The target is an ABM domain-containing protein from Porticoccaceae, and the sequence used here may be a single domain of it. Its binding site is mostly helical, with contributions from strands and loops. The binder is a nanobody (VHH) of 120 residues.

Target sequence: MIIRLFKAKIHPGKLNSWEEKVEKFSIPWLKEQEGLLEYYPGKPLSDQSRVYSMLSLWESIEVLKKAVGEDWEQVVLLEDEASLVEEASVEHFEFFGAPPAWLDSEA

Starting nanobody: DVQLVESGGGLVQPGGSLRLSCAASGDTSGINVMGWYRQAPGKQRELVATIFSKGITYYADSVKGRFTISRDNAKNTVYLQMNSLRPEDTAVYYCNAGDYRGFRFLADYWGQGTLVTVSS

Predicted complex (target, then binder):
Amino acid sequence: MIIRLFKAKIHPGKLNSWEEKVEKFSIPWLKEQEGLLEYYPGKPLSDQSRVYSMLSLWESIEVLKKAVGEDWEQVVLLEDEASLVEEASVEHFEFFGAPPAWLDSEA
Amino acid sequence: DVQLVESGGGLVQPGGSLRLSCAASGDTSGINVMGWYRQAPGKQRELVATIFSKGITYYADSVKGRFTISRDNAKNTVYLQMNSLRPEDTAVYYCNAGDYRGFRFLADYWGQGTLVTVSS
């Protein structure tokens, strides 16, 4: 299982636009991906941070590549995203603990 | 490239119904979301409805319960069934299709628009 941690710092005055994009487009897209196990969208605890996150759990690197493409380890900001996103990063980790009990019940 | 062809616009009386169609052609292999936007004179273009490839939908509050989006994946066609039409639904309706991944469109495409006029 692969953990994907996406983070984006959003330009001042664009936070509501980002939240709307995540709710209307990013979450529906995630729900359609085969091999996605869980997702946890995060918003900043502090108004000063402006950093949003998406923590997701995937069955394998193969299914993650099918979802986000061959450039899965990189963040690419297009011109349209640059109007909302000041900076972004993505990191990946191998899951090495026991799965939570509720993952075993989702089959 | 992808080409979008809209049809089904026209003049209809208040309370009437209309069905818009949008056919996608070309290299559609990456298209995973299709939808409809509209623009009334002097107003900004607004989202009306979207549908993702496995059927997850989203509707603007102003049309929820009156409009229904559907998709025929075999034909690469999206439909907008518009019921209980009102004069405020008068606008040019634009088809949109895209390759949306994570938090971005890798590509999106727009039709030329079809005019819907709701008037007595």

Residues are numbered sequentially along each chain, without an antibody numbering scheme. The site centres on the target's helical stretch from K21 to E32, which faces the nanobody's CDR2 and CDR3 loops. All structures and binding effects here are model predictions, so experiments might show something different. Each round mutates the running best, initially the starting nanobody, and is compared with it.

Q: What does Y100F do in the nanobody's CDR3?

A: It is predicted to stabilize the complex. The tyrosine lies against the target's K21, F25, S26 and W29 and hydrogen-bonds to S26. Phenylalanine gives up that bond and the K21 contact, but keeps the other packing and the backbone hydrogen bond to W29. Nearby, the binder's F103 trades target V22, S26 and M54 for V75, and its R104 gains a salt bridge to target E81. The ring appears to matter more than the hydroxyl, which may be costly to bury. Y100F becomes the running best.

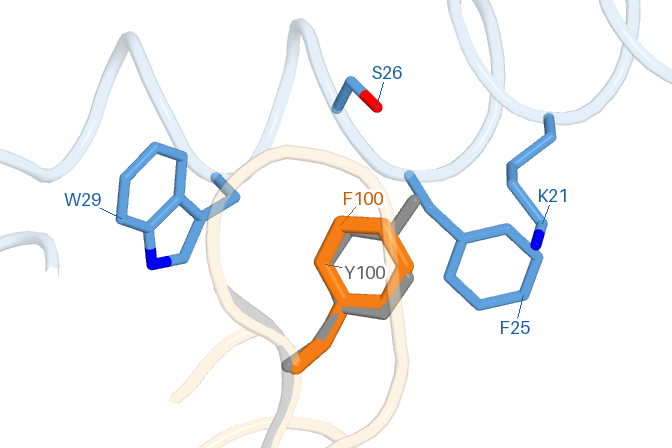
Y100F is shown with the old side chain in gray, the new one in orange, and target residues K21, F25, S26 and W29 in blue. Only one of the repeated predictions is pictured each time, with dashes for its possible hydrogen bonds; the text goes by what most predictions agree on, which may be fewer bonds.

Q: How does the CDR2 pair S53Y/K54A fare?

A: It brings a large predicted loss, and no reliable bound arrangement emerges. In the running best, S53 and K54 both hydrogen-bond to the target's E32, and K54 also rests against it. A bulky tyrosine may crowd this turn, while alanine removes most of a side chain, but their effects cannot be separated.

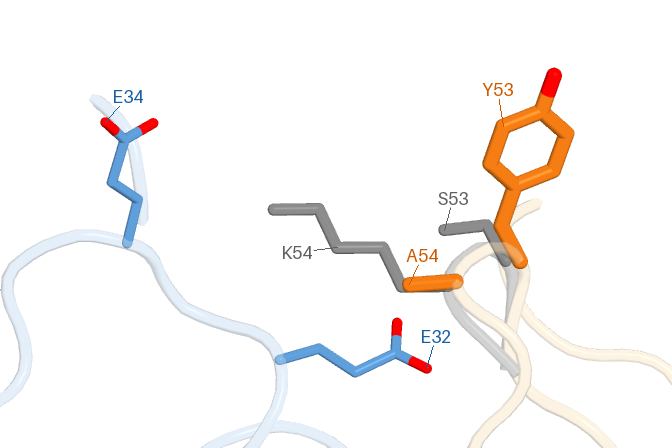
S53Y/K54A is shown near target E32 and E34.

Q: What comes of Y58F/F100Y, which moves a hydroxyl from CDR2 to CDR3?

A: The pair is expected to hurt. Binder position 58 contacts the target's K24 with either ring. Y100 recovers its hydrogen bond to target S26, and the binder's F103 returns to its starting partners. Since this undoes the earlier gain, F100Y is the likelier cause, although Y58F is not tested alone.

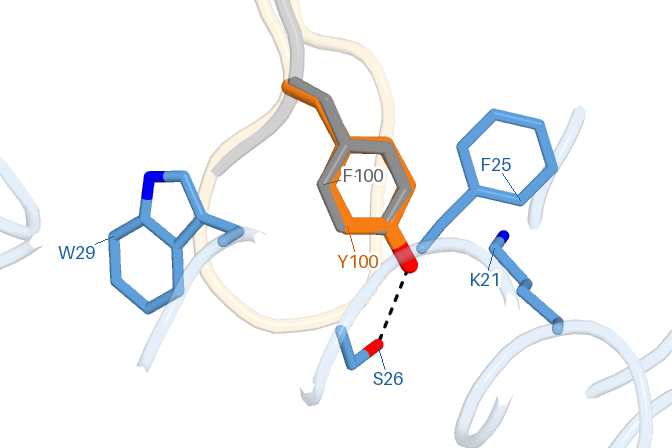
F100Y is shown with target K21, F25, S26 and W29.

Q: What happens with F52W/F100Q?

A: Together they are predicted to destabilize the complex greatly, leaving its geometry uncertain. The binder's F52 in CDR2 normally covers target F25, P28, W29 and E32, and F100 shares the F25 and W29 surface. One mutation enlarges a ring and the other replaces a ring with a flexible polar chain. This round alone cannot tell which is responsible.

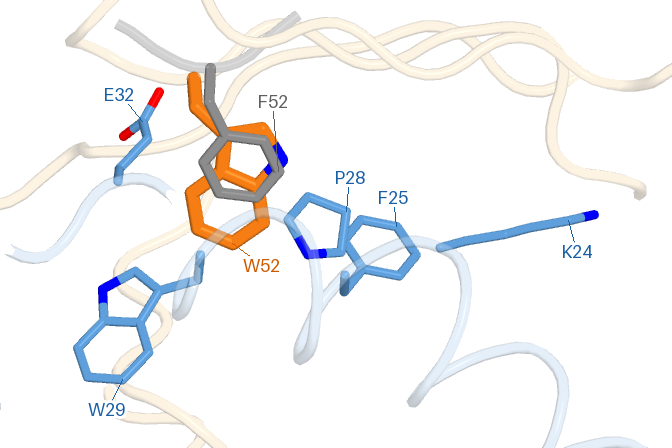
F52W is shown with target K24, F25, P28, W29 and E32.

Q: What is the effect of I56S in CDR2 with F105I in CDR3?

A: The result is a predicted loss. Serine adds a hydrogen bond to the target's E32 but loses isoleucine's contacts with P28 and K31. I105 leaves target F25 and makes a backbone hydrogen bond to E81, while the binder's R104 switches its salt bridge from E81 to D71. The new polar contacts apparently do not repay the lost packing.

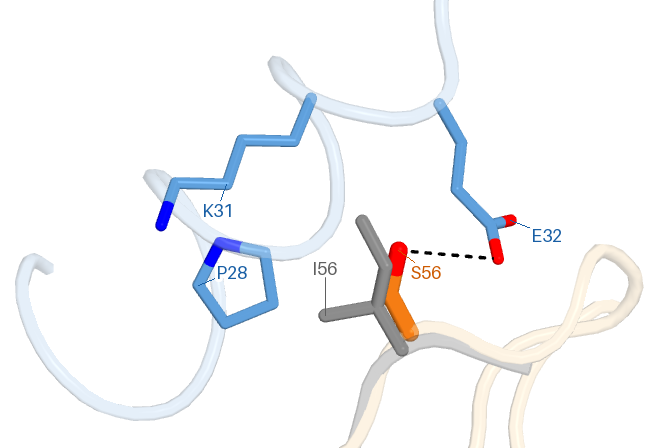
I56S is shown with target P28, K31 and E32.

Q: How does CDR3 respond to F103Y?

A: The predicted effect is about neutral, so the running best stays. F103 reaches the target's hydrophobic F6, W18, V75 and L77. Tyrosine keeps F6, V75 and the backbone bond to K21, loses W18 and L77, and hydrogen-bonds to the backbone of V76. The salt bridge from binder R104 to target E81 also goes. A satisfied hydroxyl may roughly offset these losses.

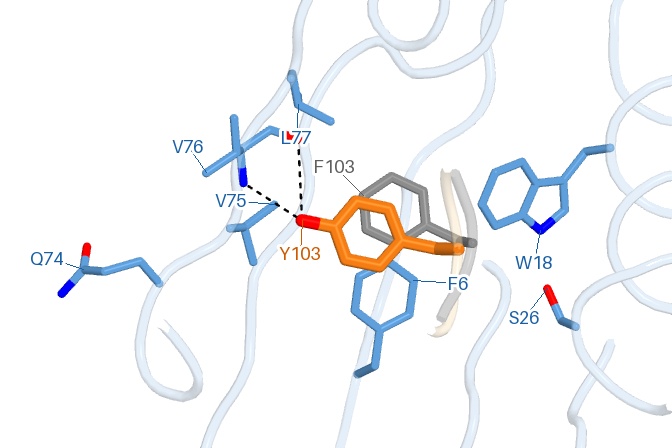
F103Y is shown with target F6, W18, S26, V75, V76 and L77.

Q: What follows from reversing a CDR3 charge with R104E?

A: Little change is predicted, and the mutation is not kept. Arginine forms a salt bridge with the target's E81 and a hydrogen bond to the V76 backbone. Glutamate makes neither and simply lies against L78 and E81, while the binder's F103 regains V22, S26 and M54 in place of V75. The salt bridge seems dispensable, perhaps because water competes for these charges.

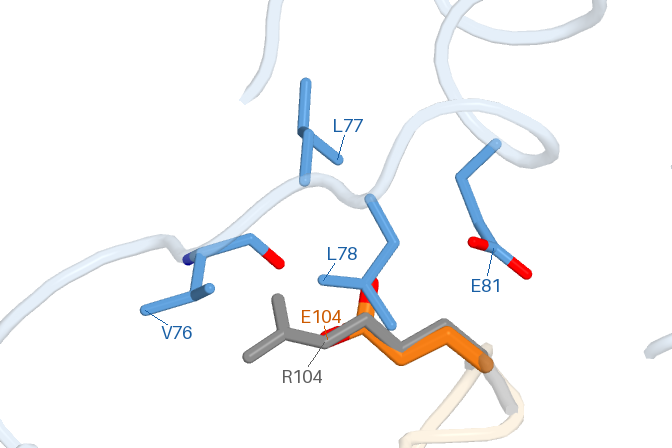
R104E is shown with target V76, L77, L78 and E81.

Q: Where does F52R/F100L lead?

A: It is expected to hurt badly, and the model finds no convincing way to dock the variant. Both binder rings that cover the target's F25 and W29 disappear at once. Arginine brings charge to a largely nonpolar patch and leucine lacks a flat face, so either could contribute.

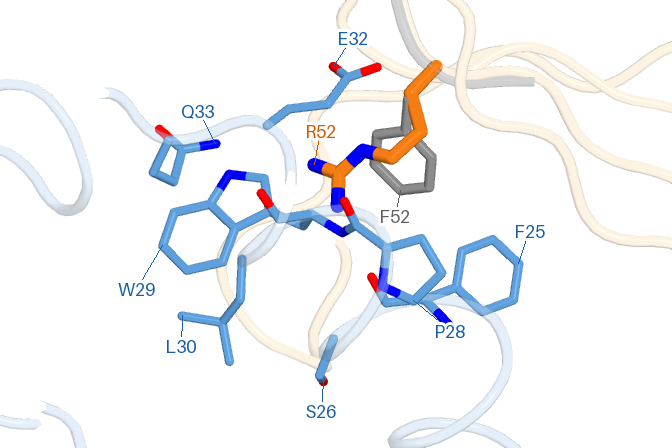
F52R is shown with the variant laid onto the earlier design's pose, beside target F25, S26, P28, W29, L30, E32 and Q33.

Q: What does F100W do on its own?

A: It is predicted to destabilize the complex severely, with no dependable placement of the nanobody. Phenylalanine fits against the target's F25, S26 and W29, and tryptophan's larger ring system probably exceeds that space. Being aromatic does not seem sufficient at this position.

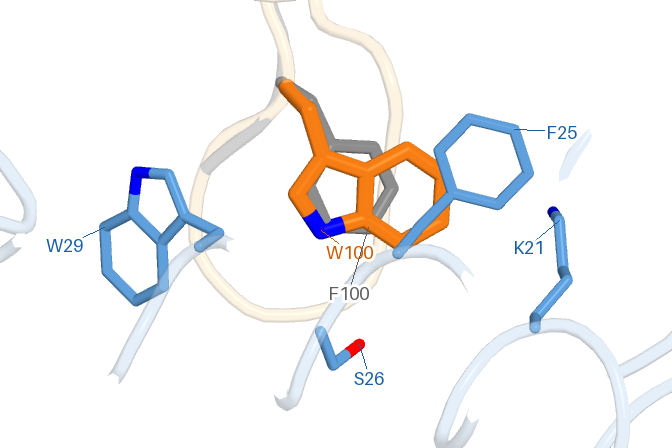
F100W is shown with target K21, F25, S26 and W29.

Q: How does the design respond to I56V/R101D?

A: The pair gives a predicted loss. Valine preserves isoleucine's contacts with the target's P28, K31 and E32. In CDR3, however, R101 lies against target W29, whereas aspartate only grazes it. A long, positive side chain suits an aromatic face better than a short, negative one, making R101D the more plausible cause, though it is not isolated.

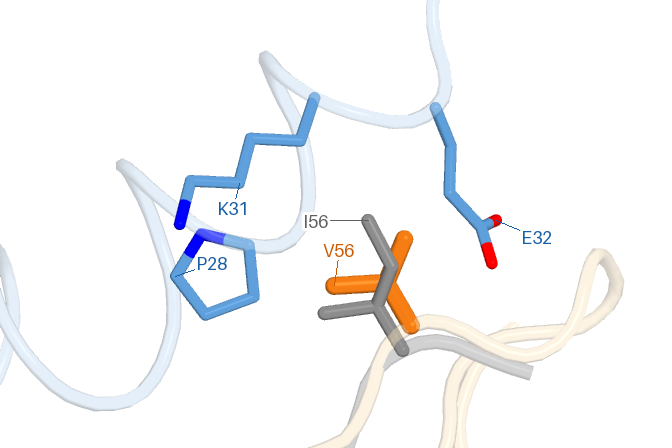
I56V is shown with target P28, K31 and E32.

Q: What about G102K/F103L in CDR3?

A: A large loss is predicted, and the binding mode becomes unclear. The backbone of the binder's G102 hydrogen-bonds to target S26, a close approach that may leave no room for lysine. Leucine may also fill the hollow by target F6 and W18 less well than F103 does. Either explanation remains possible.

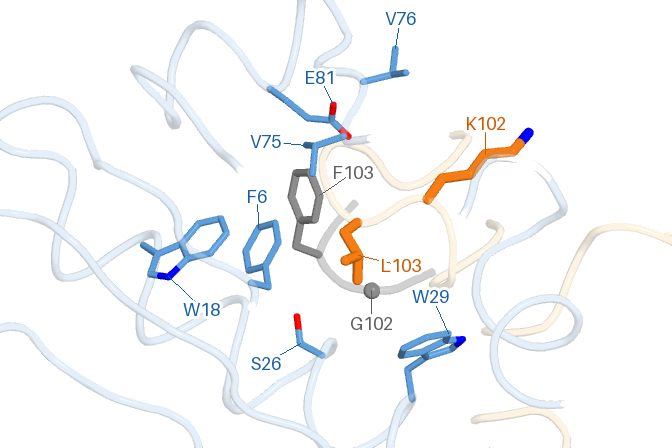
G102K/F103L is shown with the variant laid onto the earlier design's pose, beside target F6, W18, S26, W29, V75, V76 and E81.

Q: How does G102N/F105L turn out?

A: It is expected to hurt greatly, with no credible bound structure. The pair changes the glycine that bonds to the target's S26 and removes the ring that meets target F25. Both variants that replace G102 fare very poorly, which hints that the loop needs glycine's small size or backbone freedom, but each carries another mutation.

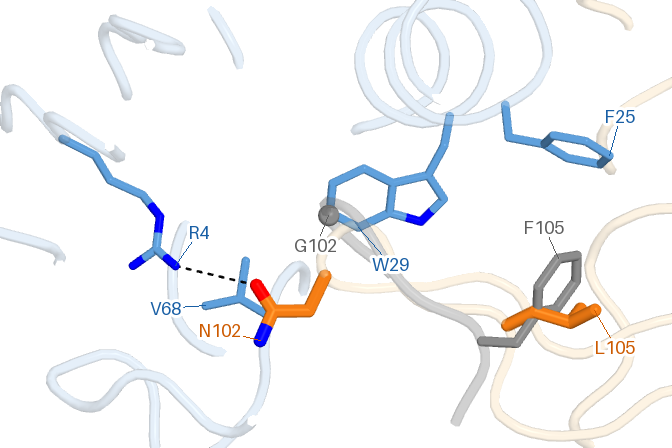
G102N/F105L is shown with target R4, F25, W29 and V68.

Q: What is the outcome of S53N/F100S?

A: These mutations are predicted to destabilize the complex sharply, and no trustworthy interface is modelled. Asparagine could disturb the hydrogen bonds from the binder's S53 to target E32. Serine is far too small to cover target F25 and W29 as F100 does. The missing ring is a reasonable suspect, though the effects are entangled.

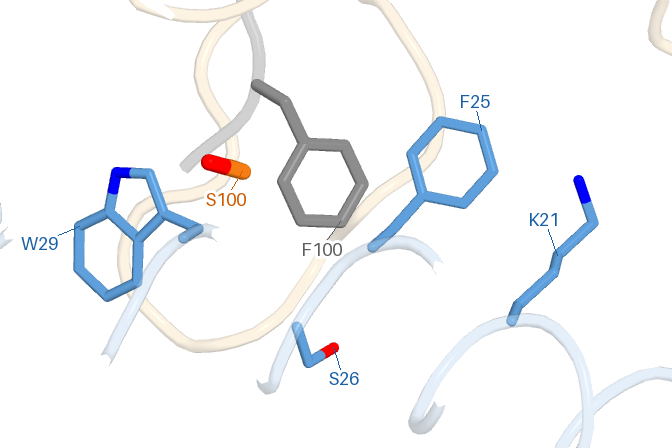
F100S is shown with target K21, F25, S26 and W29.

Q: What does F52L/Y58P do to CDR2?

A: It produces a predicted loss. Leucine still meets the target's P28, W29 and E32 but no longer reaches F25, while proline touches K24 and P28. New hydrogen bonds link binder Y59 to target K24 and binder R101 to the backbone of target A67, and the R104 salt bridge to E81 disappears. Reduced cover of F25 may explain the result, as may proline's constraint on the backbone.

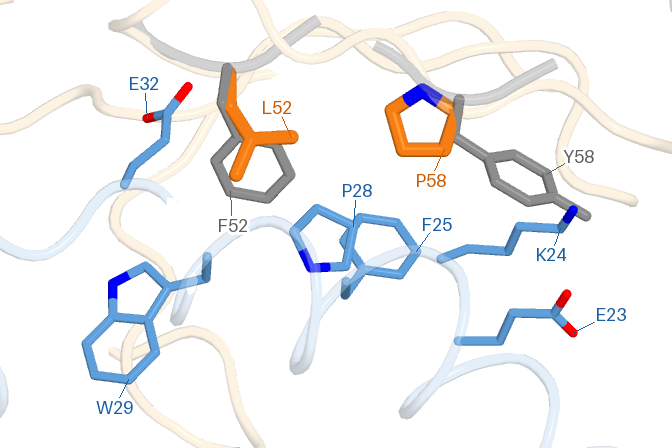
F52L/Y58P is shown with target E23, K24, F25, P28, W29 and E32.

Q: What happens with F103G alone?

A: The predicted loss is large, and the nanobody has no well-defined position on the target. Glycine removes the ring that contacts target F6, W18, V75 and L77, and it makes the loop more flexible. Given that tyrosine is tolerated here, a bulky ring probably anchors CDR3.

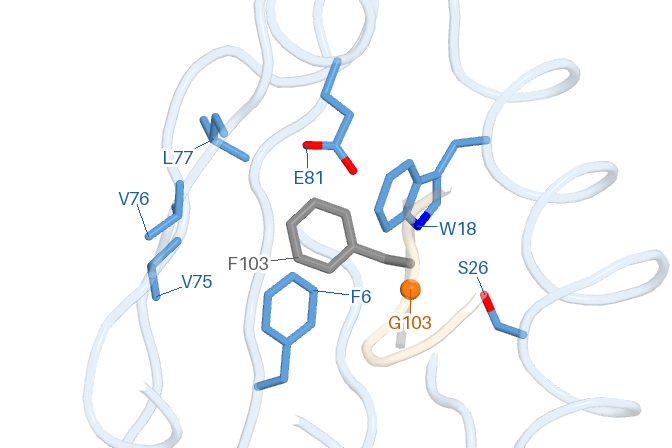
F103G is shown with target F6, W18, S26, V75, V76 and L77.

Q: And what does K54N do in CDR2?

A: This single mutation is expected to hurt severely, leaving the docking unresolved. K54 lies along the target's E32 and hydrogen-bonds to it, with the acidic E34 nearby. Asparagine is shorter and uncharged, as is the alanine tried earlier, so lysine's reach or positive charge probably matters.

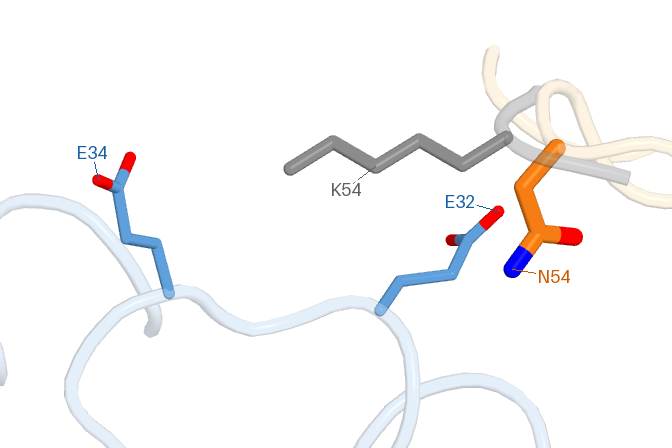
K54N is shown near target E32 and E34.

Q: What results from F52W/I56T?

A: The pair is predicted to stabilize the complex substantially. W52 meets the same target residues as phenylalanine, F25, P28, W29 and E32, with a broader ring. T56 loses K31 but keeps P28, which serine did not, and adds a hydrogen bond to E32. The binder's T50 leaves target F25, and S53 keeps only its backbone bond to E32. Broader packing and threonine's mixed polar and nonpolar character may both contribute. The result also suggests that F100Q drove the loss in the earlier F52W variant. Both mutations join Y100F in the running best.

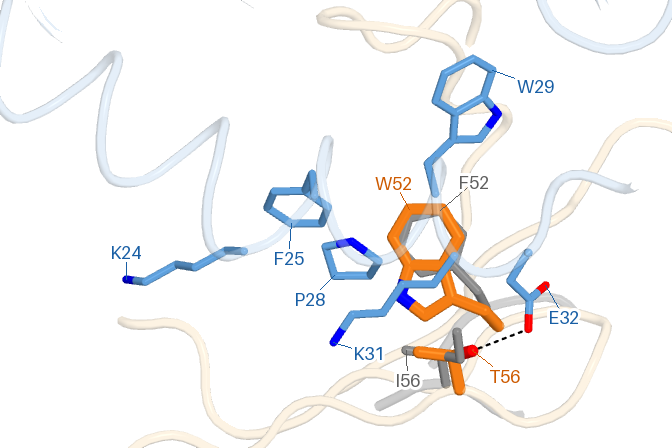
F52W/I56T is shown with target K24, F25, P28, W29, K31 and E32.

Q: How does F100N/R104L fare on this background?

A: It brings a large predicted loss. F100 contacts the target's K21, F25, S26 and W29, but asparagine only brushes F25 and W29 and lacks the backbone bond to W29. L104 retains target L78 while losing arginine's links to V76 and E81. Because R104E was about neutral, the missing ring at 100 is the likelier cause.

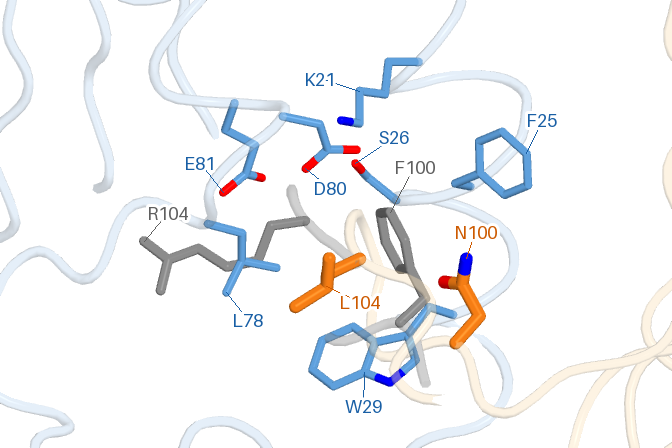
F100N/R104L is shown with target K21, F25, S26, W29, L78, D80 and E81.

Q: What does D99E/R104G do in CDR3?

A: It is expected to help. Binder position 99 has no persistent target contact with either side chain. G104 gives up arginine's bonds to target V76 and E81 and only skims K21, L78, D80 and E81. Meanwhile the binder's R101 gains target V68 and F103 gains V22 and S26, although K54 loses a salt bridge to E34. Glycine may let the loop settle more closely, but the contacts do not establish which mutation is responsible. Both are carried forward.

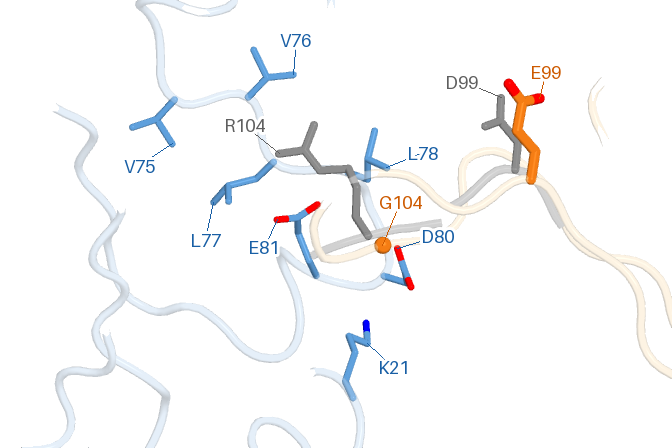
D99E/R104G is shown with target K21, V75, V76, L77, L78, D80 and E81.

The best design overall is F52W/I56T/D99E/Y100F/R104G, a large predicted gain over the starting nanobody, with a confidently modelled interface.

Final nanobody: DVQLVESGGGLVQPGGSLRLSCAASGDTSGINVMGWYRQAPGKQRELVATIWSKGTTYYADSVKGRFTISRDNAKNTVYLQMNSLRPEDTAVYYCNAGEFRGFGFLADYWGQGTLVTVSS

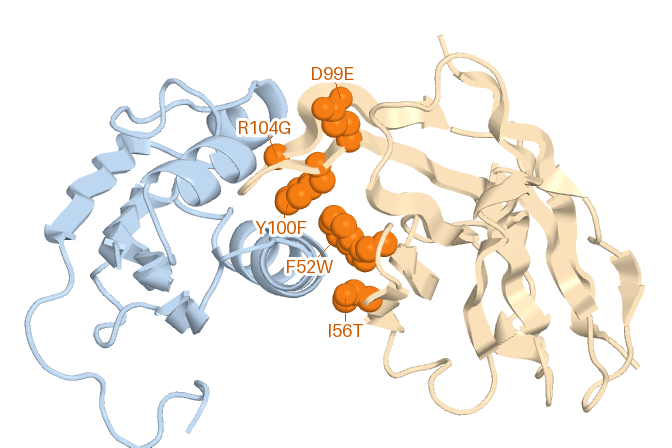
The whole final complex is shown with the target in pale blue, the binder in pale orange, and side chains that differ from the start as orange spheres.

For this target, the predictions favor aromatic cover of the helix face around F25, P28 and W29. Binder position 100 does best with phenylalanine: tyrosine is a predicted loss, tryptophan a large one, and every variant with a non-aromatic residue there fares very poorly. Position 52 does best with tryptophan, in combination with T56, which offers both packing against target P28 and hydrogen bonding to E32. The binder's S53 and especially K54 are worth keeping around E32.

In CDR3, the predictions favor phenylalanine or tyrosine at 103, reaching toward target F6. With less certainty, they favor R101 against target W29, G102 beside S26 and F105 against F25. Position 104 needs no salt bridge and accepts glycine alongside E99. The changes to avoid are those that remove the anchoring rings, enlarge positions 100 or 102, shorten K54, or give up nonpolar packing merely to add a hydrogen bond.